Biochemist: This site mixes greasy side chains with acidic ones, so a binder has to cover nonpolar surface without stranding charges away from water. The target is a PemK/MazF family toxin from a type II toxin-antitoxin system of Nonomuraea, and the design is a 79-residue minibinder.

Target: MRVIQGEIWLADLGDPTGREQGFRRPVLVVSNDGFNTATPVKIVVPLTTTNRGWDNHISVSCDGTGLEKPSWAMVEHVRSVSAQRFTRRIGIAPDEVVREIIDWLTDAL

Starting binder: DEIIEELKEIKEEMKKAKDPEEVKKVMEELLEFVENHKLSREAMRIAQKIVLLARLKLAKFRDGDGDLSYFFEEIKELR

Computed backbone of the complex, before any changes:
Amino acid sequence: MRVIQGEIWLADLGDPTGREQGFRRPVLVVSNDGFNTATPVKIVVPLTTTNRGWDNHISVSCDGTGLEKPSWAMVEHVRSVSAQRFTRRIGIAPDEVVREIIDWLTDAL
Amino acid sequence: DEIIEELKEIKEEMKKAKDPEEVKKVMEELLEFVENHKLSREAMRIAQKIVLLARLKLAKFRDGDGDLSYFFEEIKELR
């Protein structure tokens, strides 16, 4: 299974304890293609349809991305996720969105 | 700006944190600072970056997420 930087996947982020069963959320893949090929995990940022107006929530348009609603990438929730948790490919985000997210991550470091 | 300089110092403390207990202590310091001051947009962005750094470090300590270095290596390649 091939996962490419900028892709949006529906991922099962549920807690193994079962309390969050069916907790599926779109995630945006920010790890680059070399990393994605070399490891079973991907670095992702979850999306929300709630606009909180925070600068670290990056707008992801539903136009051309495969998303049903305007969404926001919550950079502070960045995490690694096994590709086995990916259930369905939704689409791909513009390079500009991916770049802005990565800028936030690099500025934090 | 005194607020901005203090936030930069807290960020440096977070960079030095080497385990979850140290991350939590710095995070408590940040939250207390934010509660006691009015933050400009620039100051809030710095605070948000400190929170992001804390989350990255805690992800390193959580099962299987391991080493922040592979995440940093990917970021370097994007330059």
């Amino acid at each position: 299974m091939r996962v490419i930087q900028g892709e949006i996947w529906l991922a099962d982020l549920g807690d193994p304890t079962g309390r969050e069963q069916g907790f599926r959320r779109p995630v945006l893949v920010v790890s680059n293609d070399g990393f994605n090929t070399a490891t079973p995990v991907k670095i992702v940022v979850p999306l929300t349809t709630t606009n909180r107006g925070w600068d670290n929530h990056i707008s992801v348009s539903c136009d051309g991305t495969g998303l049903e609603k305007p969404s926001w990438a919550m950079v502070e929730h960045v995490r690694s996720v096994s590709a086995q948790r990916f259930t369905r490919r939704i689409g791909i985000a513009p390079d500009e969105v991916v770049r802005e997210i990565i800028d936030w991550l690099t500025d934090a470091l | 700006d005194e607020i901005i300089e203090e936030l930069k110092e807290i960020k440096e403390e977070m960079k030095k944190a080497k385990d979850p207990e140290e991350v939590k202590k710095v995070m408590e310091e940040l939250l207390e600072f934010v509660e006691n001051h009015k933050l400009s947009r620039e100051a809030m962005r710095i605070a948000q970056k400190i929170v992001l750094l804390a989350r990255l470090k805690l992800a390193k300590f959580r099962d299987g997420d391991g080493d922040l270095s592979y995440f940093f290596e990917e970021i370097k390649e994007l330059r």

Structural biologist: All structures and outcomes here come from computation, not from experiment. Binder helices 3 and 4 make most of the starting interface, and each round mutates the best design so far.

Biochemist: Briefly, K76→A in helix 4 and binding?

Structural biologist: It is predicted to impair it. The variant has no reliable pose, yet the lysine has no steady target contact to lose, so the contacts don't explain this. We keep the starting design.

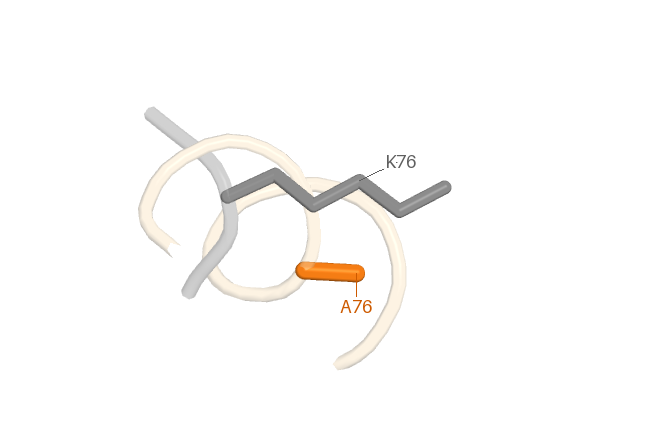
K76→A overlaid on the earlier pose, old side chain gray and new orange, with no target residue (blue in other close-ups) near enough to draw. Only one of the repeated predictions is pictured each time, with dashes for its possible hydrogen bonds; a bond that most other predictions lack is treated as absent in the text.

Biochemist: Would ordering L53→E and R62→N in helix 3, with L78→E in helix 4, give me a better binder?

Structural biologist: No, a far worse one by prediction, with no dependable pose. The leucines lie near nonpolar target residues: L53 grazes A108 and L109, and L78 rests on I102. Carboxylates probably suit neither spot, though no mutation is isolated. R62 has no steady partner.

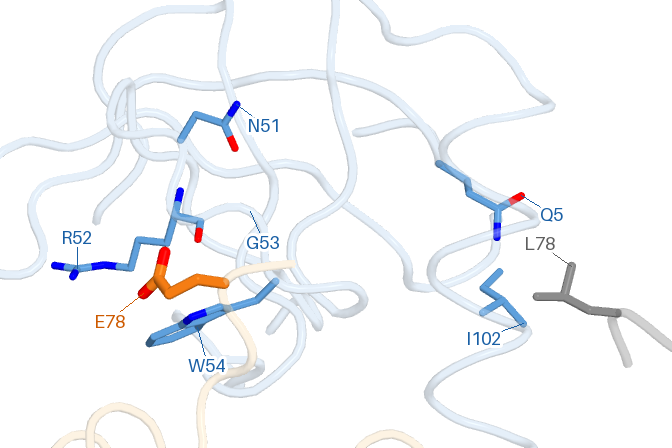
L78→E overlaid on the earlier pose, with target Q5, W54 and I102 among the residues drawn.

Biochemist: For K11→H in helix 1, L52→I in helix 3 and R79→Q at the tail, which way does binding move?

Structural biologist: Upward in the model, and all three carry forward. I52 keeps target V75 and A108, trading L105 for E76 and W104. H11 hydrogen-bonds to the target backbone at A108 instead of D107, and Q79 gains target T106. Binder L53 and L68 add packing, while binder K49 loses its salt bridge to target D107. Better nonpolar fit may be responsible, but the credit can't be divided.

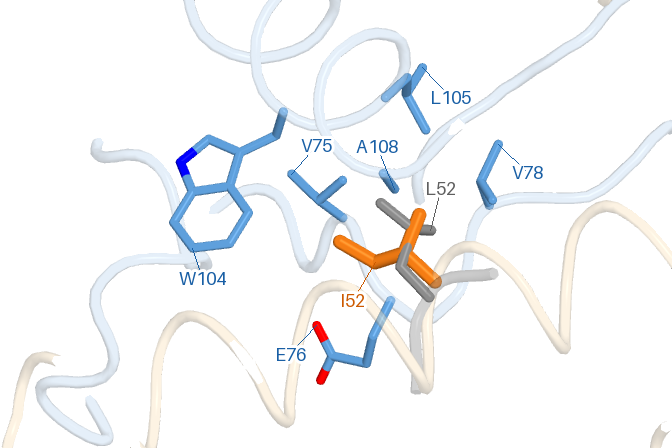
L52→I among target V75, E76, V78, W104, L105 and A108.

Biochemist: Does E74→I in helix 4 reduce affinity?

Structural biologist: Yes, predicted affinity falls. The glutamate hydrogen-bonds to target N32 and lies against it. Isoleucine can't make that bond and meets target F35 instead, while binder L53, L68 and I75 lose some packing. This spot seems to prefer a polar group.

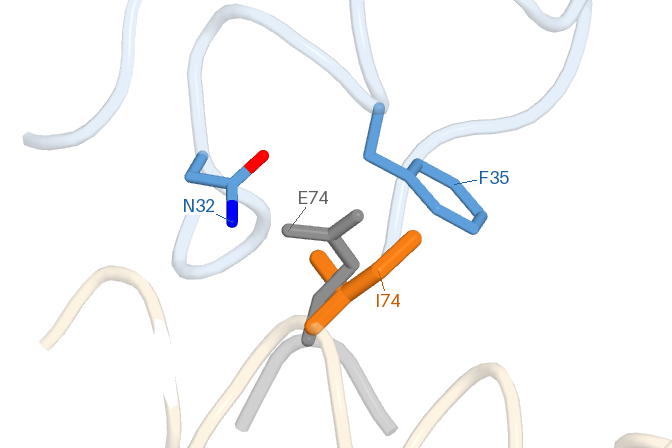
E74→I beside target N32 and F35.

Biochemist: With L53→I and L56→E in helix 3, plus K76→Q, is binding tightened or loosened?

Structural biologist: Greatly loosened in the prediction, with no credible pose. Binder L56 covers target V78 and L105, so burying a charge there is my main suspect. But L53 touches target A108 and L109, and K76 also meets L109, so either could contribute.

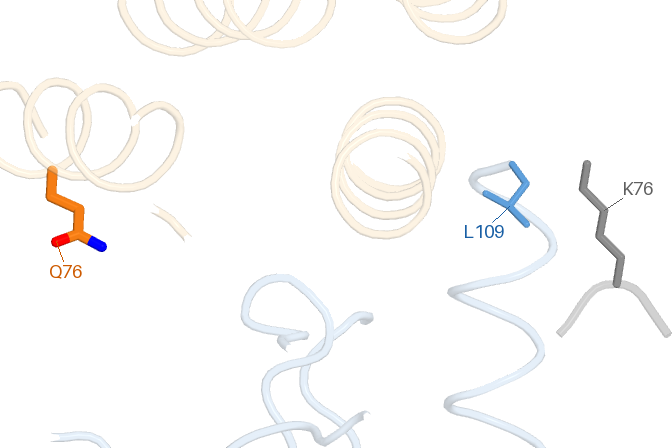
K76→Q overlaid on the earlier pose, beside target L109.

Biochemist: Is R55→N in helix 3 an upgrade over the best design so far?

Structural biologist: Yes, a large predicted upgrade, and it stays. Arginine hydrogen-bonds to target H77 and the backbone of target E76. Asparagine keeps only the backbone bond, and binder A59 now reaches target R79, though binder L68 leaves target S80. I infer that the shorter side chain lets the helix settle closer.

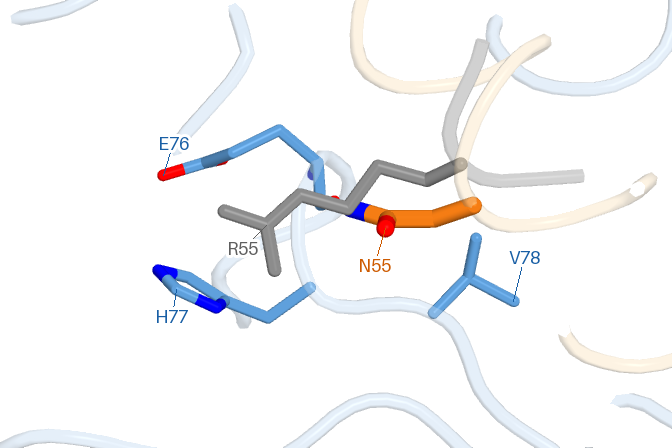
R55→N beside target E76, H77 and V78.

Biochemist: What do D65→G and D67→N, in the loop before helix 4, do together with K76→E?

Structural biologist: They have no appreciable predicted effect, so we don't adopt them. D65 only brushes target V41, and D67 has no steady partner. Binder position 76 loses target L109 and binder Q79 loses target T106, which suggests those contacts are peripheral.

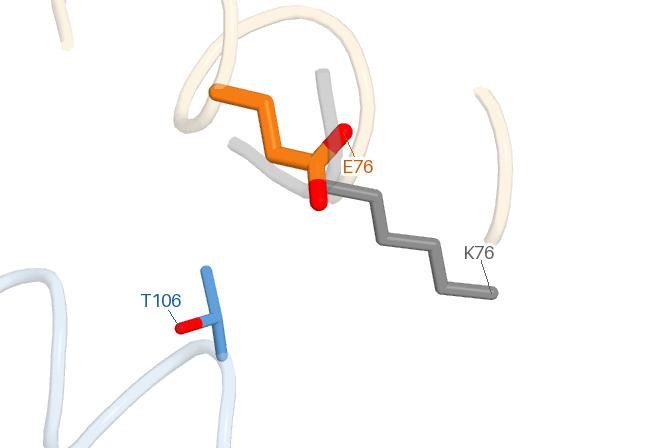
K76→E near target T106, with the old binder overlaid on the new pose.

Biochemist: Should I order Q48→I, in helix 3, to get a better binder?

Structural biologist: No, expect a worse one. Glutamine lies against target W54 and N56 and hydrogen-bonds to N56. Isoleucine touches target N56 and W104, but loses W54 and the bond. Binder R45, K49 and V51 also lose packing on target D55, W104 and E76, respectively, so the branched side chain seems to unsettle its neighbors.

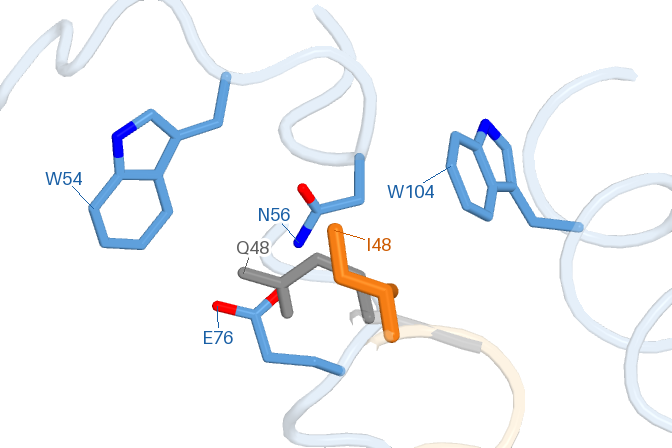
Q48→I among target W54, N56, E76 and W104.

Biochemist: In which direction does binding go with I52→A, plus F71→M and I75→V in helix 4?

Structural biologist: Sharply downward, as modelled. Alanine gives up target V75, L105 and A108. M71 loses the ring's contacts with target F35 and I43, and V75 in the binder falls short of target L105. The pose shifts, and a restored salt bridge from binder K49 to target D107 doesn't rescue it. Lost hydrophobic bulk is the likely shared cause.

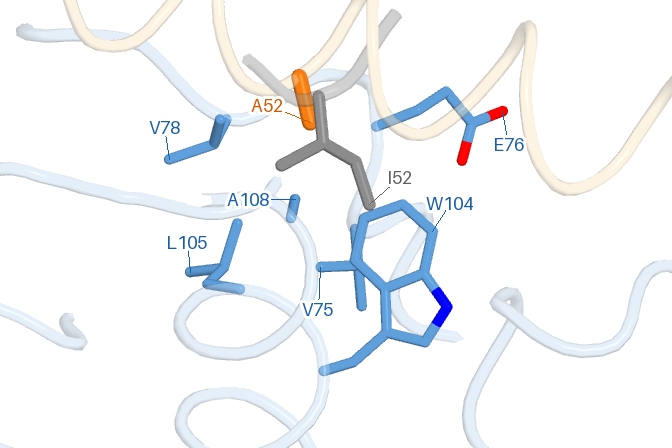
I52→A among target V75, E76, V78, W104, L105 and A108.

Biochemist: Does affinity drop with Q48→I, D63→I at the end of helix 3, and D67→G?

Structural biologist: Yes, it is computed to drop. I63 settles on target F35 and V41, where aspartate only skims the surface, and position 67 stays out of contact. But the pose moves, binder A59 leaves target R79, and I48 again comes with lost packing by binder R45 and K49. Since Q48→I does harm alone, I can't judge I63.

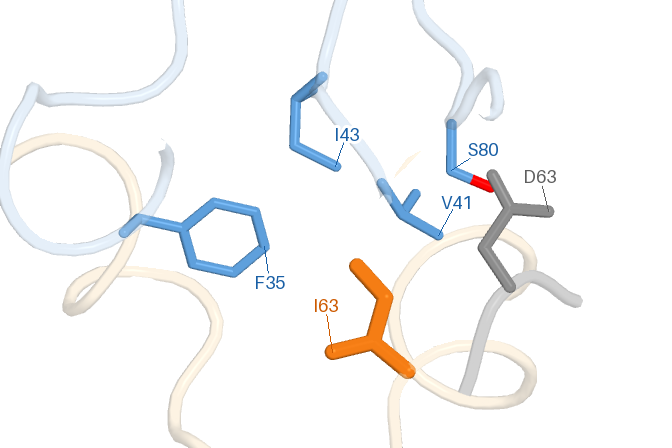
D63→I near target F35, V41, I43 and S80, with the old binder overlaid on the new pose.

Biochemist: Do I52→N, L56→I and E74→Q tighten binding or loosen it?

Structural biologist: They loosen it severely, by the look of the prediction, and no convincing pose emerges. Asparagine would put an amide among target V75, W104 and L105, plausibly a costly place to shed water. The other mutations alter binder contacts with target V78, L105 and N32, so the blame may be shared.

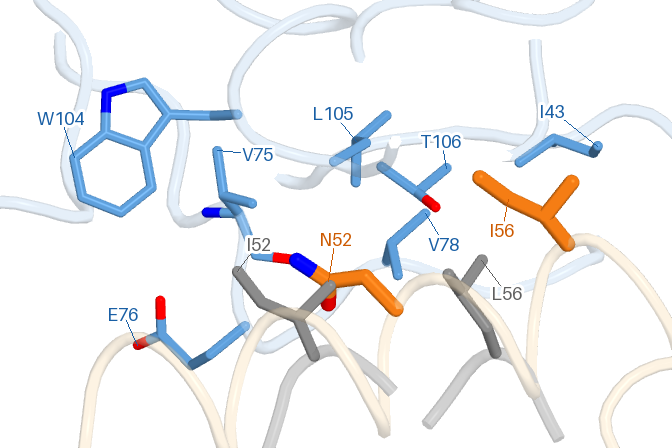
I52→N and L56→I, with target V75, V78, W104 and L105 among the residues drawn.

Biochemist: Are K49→T in helix 3, Y70→W in helix 4 and Q79→E an upgrade?

Structural biologist: No, a predicted downgrade. Threonine keeps target A108 but loses W104, probably because it lacks lysine's long hydrocarbon stem. Binder E79 lets go of target T106, and binder Q48 loses its bond to target N56. W70 sits more firmly on target F35 than the tyrosine, without saving the combination.

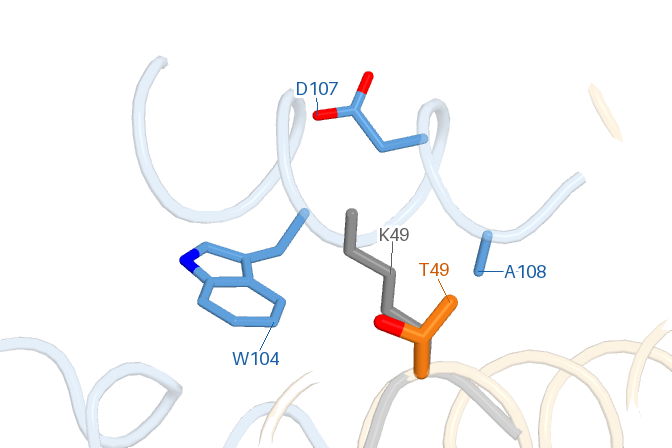
K49→T beside target W104, D107 and A108.

Biochemist: In short, what about A59→I and R62→G in helix 3, with E73→T in helix 4?

Structural biologist: They improve predicted binding, and all are kept. Alanine touches only target R79, whereas isoleucine also reaches I43, V78 and S80. Position 62 stays out of contact, and T73 just grazes target N32. The pose shifts, binder Q48 and E74 lose their hydrogen bonds, and binder F72 leaves target L109. Filling space at 59 is the likeliest gain, though it isn't tested alone.

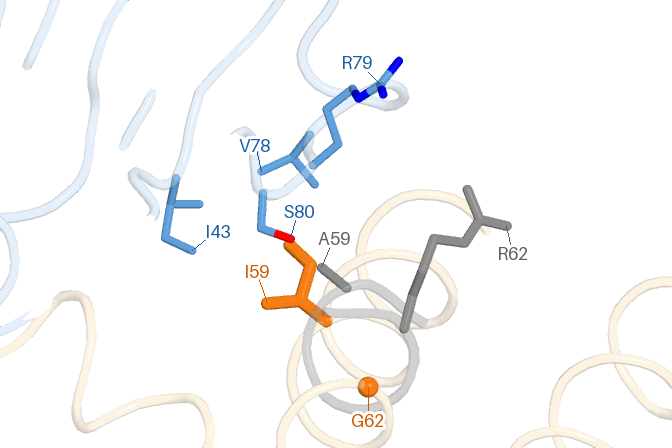
A59→I and R62→G, with target I43, V78, R79 and S80.

Biochemist: Would Q48→I with S69→D and K76→A, both in helix 4, buy me a better binder?

Structural biologist: No, the model gives a worse one. In a shifted pose, D69 forms a salt bridge with target R79, where serine only brushes target L109. Binder position 76 moves from target T106 to W54. I48 again loses target W54, and binder R45, K49 and V51 lose packing as before, which may outweigh the new ion pair.

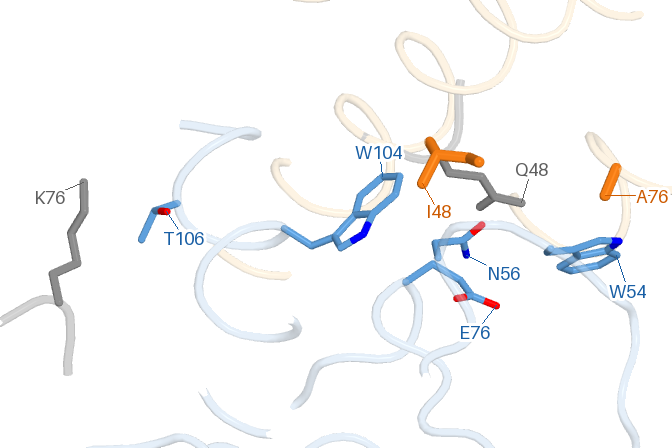
Q48→I and K76→A, with target W54, N56, E76, W104 and T106.

Biochemist: Is binding up or down with D65→S, K76→A and, also in helix 4, F72→A?

Structural biologist: The prediction shows no real change, so the best design so far stands. F72 rests on target V30, I43 and L105, while alanine only skims target W54 and E76. A76 meets target W54, and position 65 touches nothing steadily. The pose shifts, perhaps compensating, but the contacts don't explain why losing the ring costs so little.

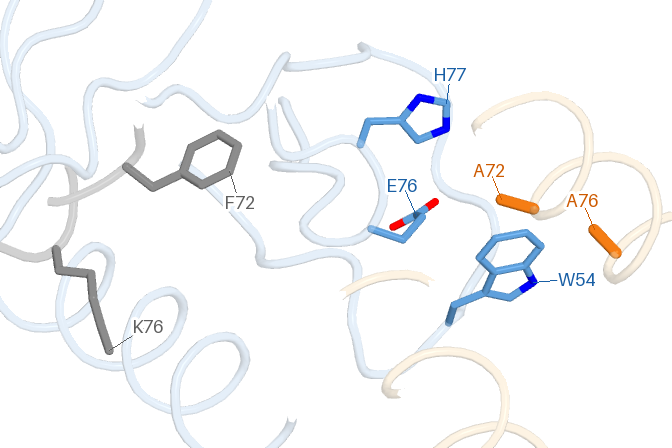
F72→A and K76→A near target W54, E76 and H77, with the old binder overlaid on the new pose.

Biochemist: Do E9→R in helix 1, Q48→I and D65→S lower affinity?

Structural biologist: Yes, they are expected to lower it. Positions 9 and 65 have no steady contact before or after. The pose shifts and binder D67 pairs with target R79, but I48 trades target W54 for W104, with the same losses among its neighbors. Q48 has no hydrogen bond to lose in this design, so its shape probably matters.

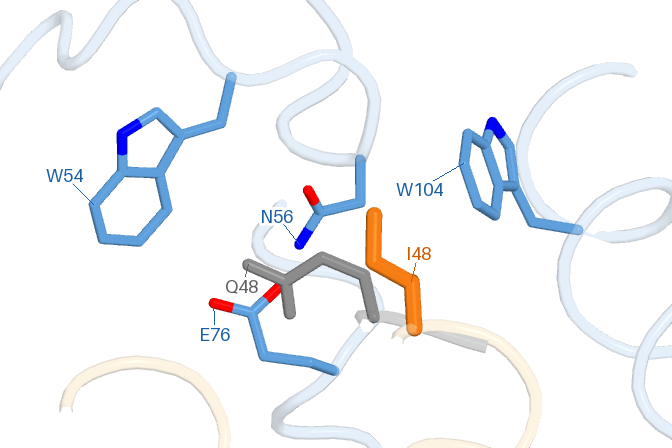
Q48→I among target W54, N56, E76 and W104.

Biochemist: With I52→M, I59→Y and E74→N, is the grip tighter or looser?

Structural biologist: Much looser in the model, with no trustworthy pose. Flexible methionine may fit poorly between target V75 and W104, tyrosine may crowd target I43 and V78, and shorter asparagine may miss target N32. These effects can't be separated.

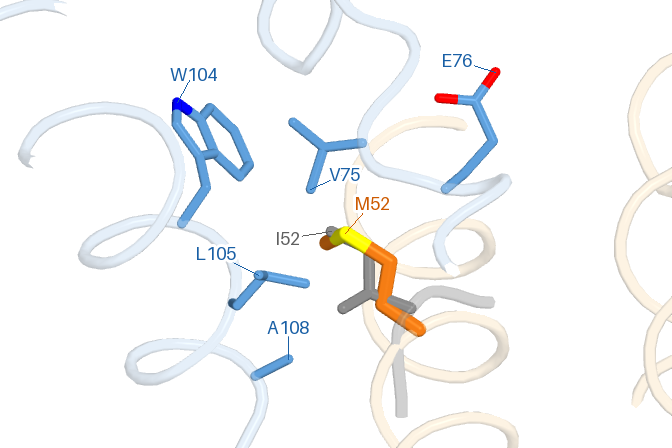
I52→M among target V75, E76, W104, L105 and A108.

Biochemist: Which design comes out best overall?

Structural biologist: The one carrying K11→H, L52→I, R55→N, A59→I, R62→G, E73→T and R79→Q. It has a confidently modelled interface and is predicted to bind far better than the start.

Its sequence: DEIIEELKEIHEEMKKAKDPEEVKKVMEELLEFVENHKLSREAMRIAQKIVILANLKLIKFGDGDGDLSYFFTEIKELQ

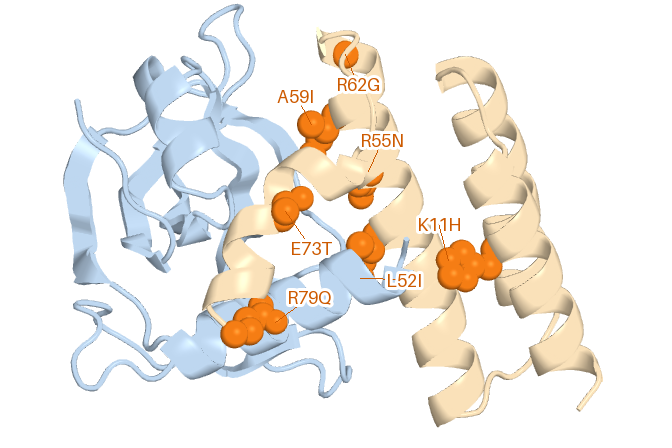
The whole final complex, target pale blue and binder pale orange, with side chains that differ from the start as orange spheres.

Biochemist: So what does this target want from a binder?

Structural biologist: The predictions favor aliphatic side chains along helix 3: binder I52, L56 and I59 cover target I43, V75, V78, W104 and L105. From helix 4, F71 and I75 add nonpolar contact with target F35 and I102, while F72 may be more replaceable. Binder position 55 does best with a short amide bonding to the backbone of target E76.

Around that core, they favor binder Q48 against target W54 and N56, K49 along target W104, and E74 beside target N32, with R41 and R45 pairing with target D55. They disfavor isoleucine at binder 48 or 74. On evidence from combined mutations only, avoid putting charged or polar groups on the hydrophobic patch, shrinking several of its partners at once, or relying on a new salt bridge to replace lost packing.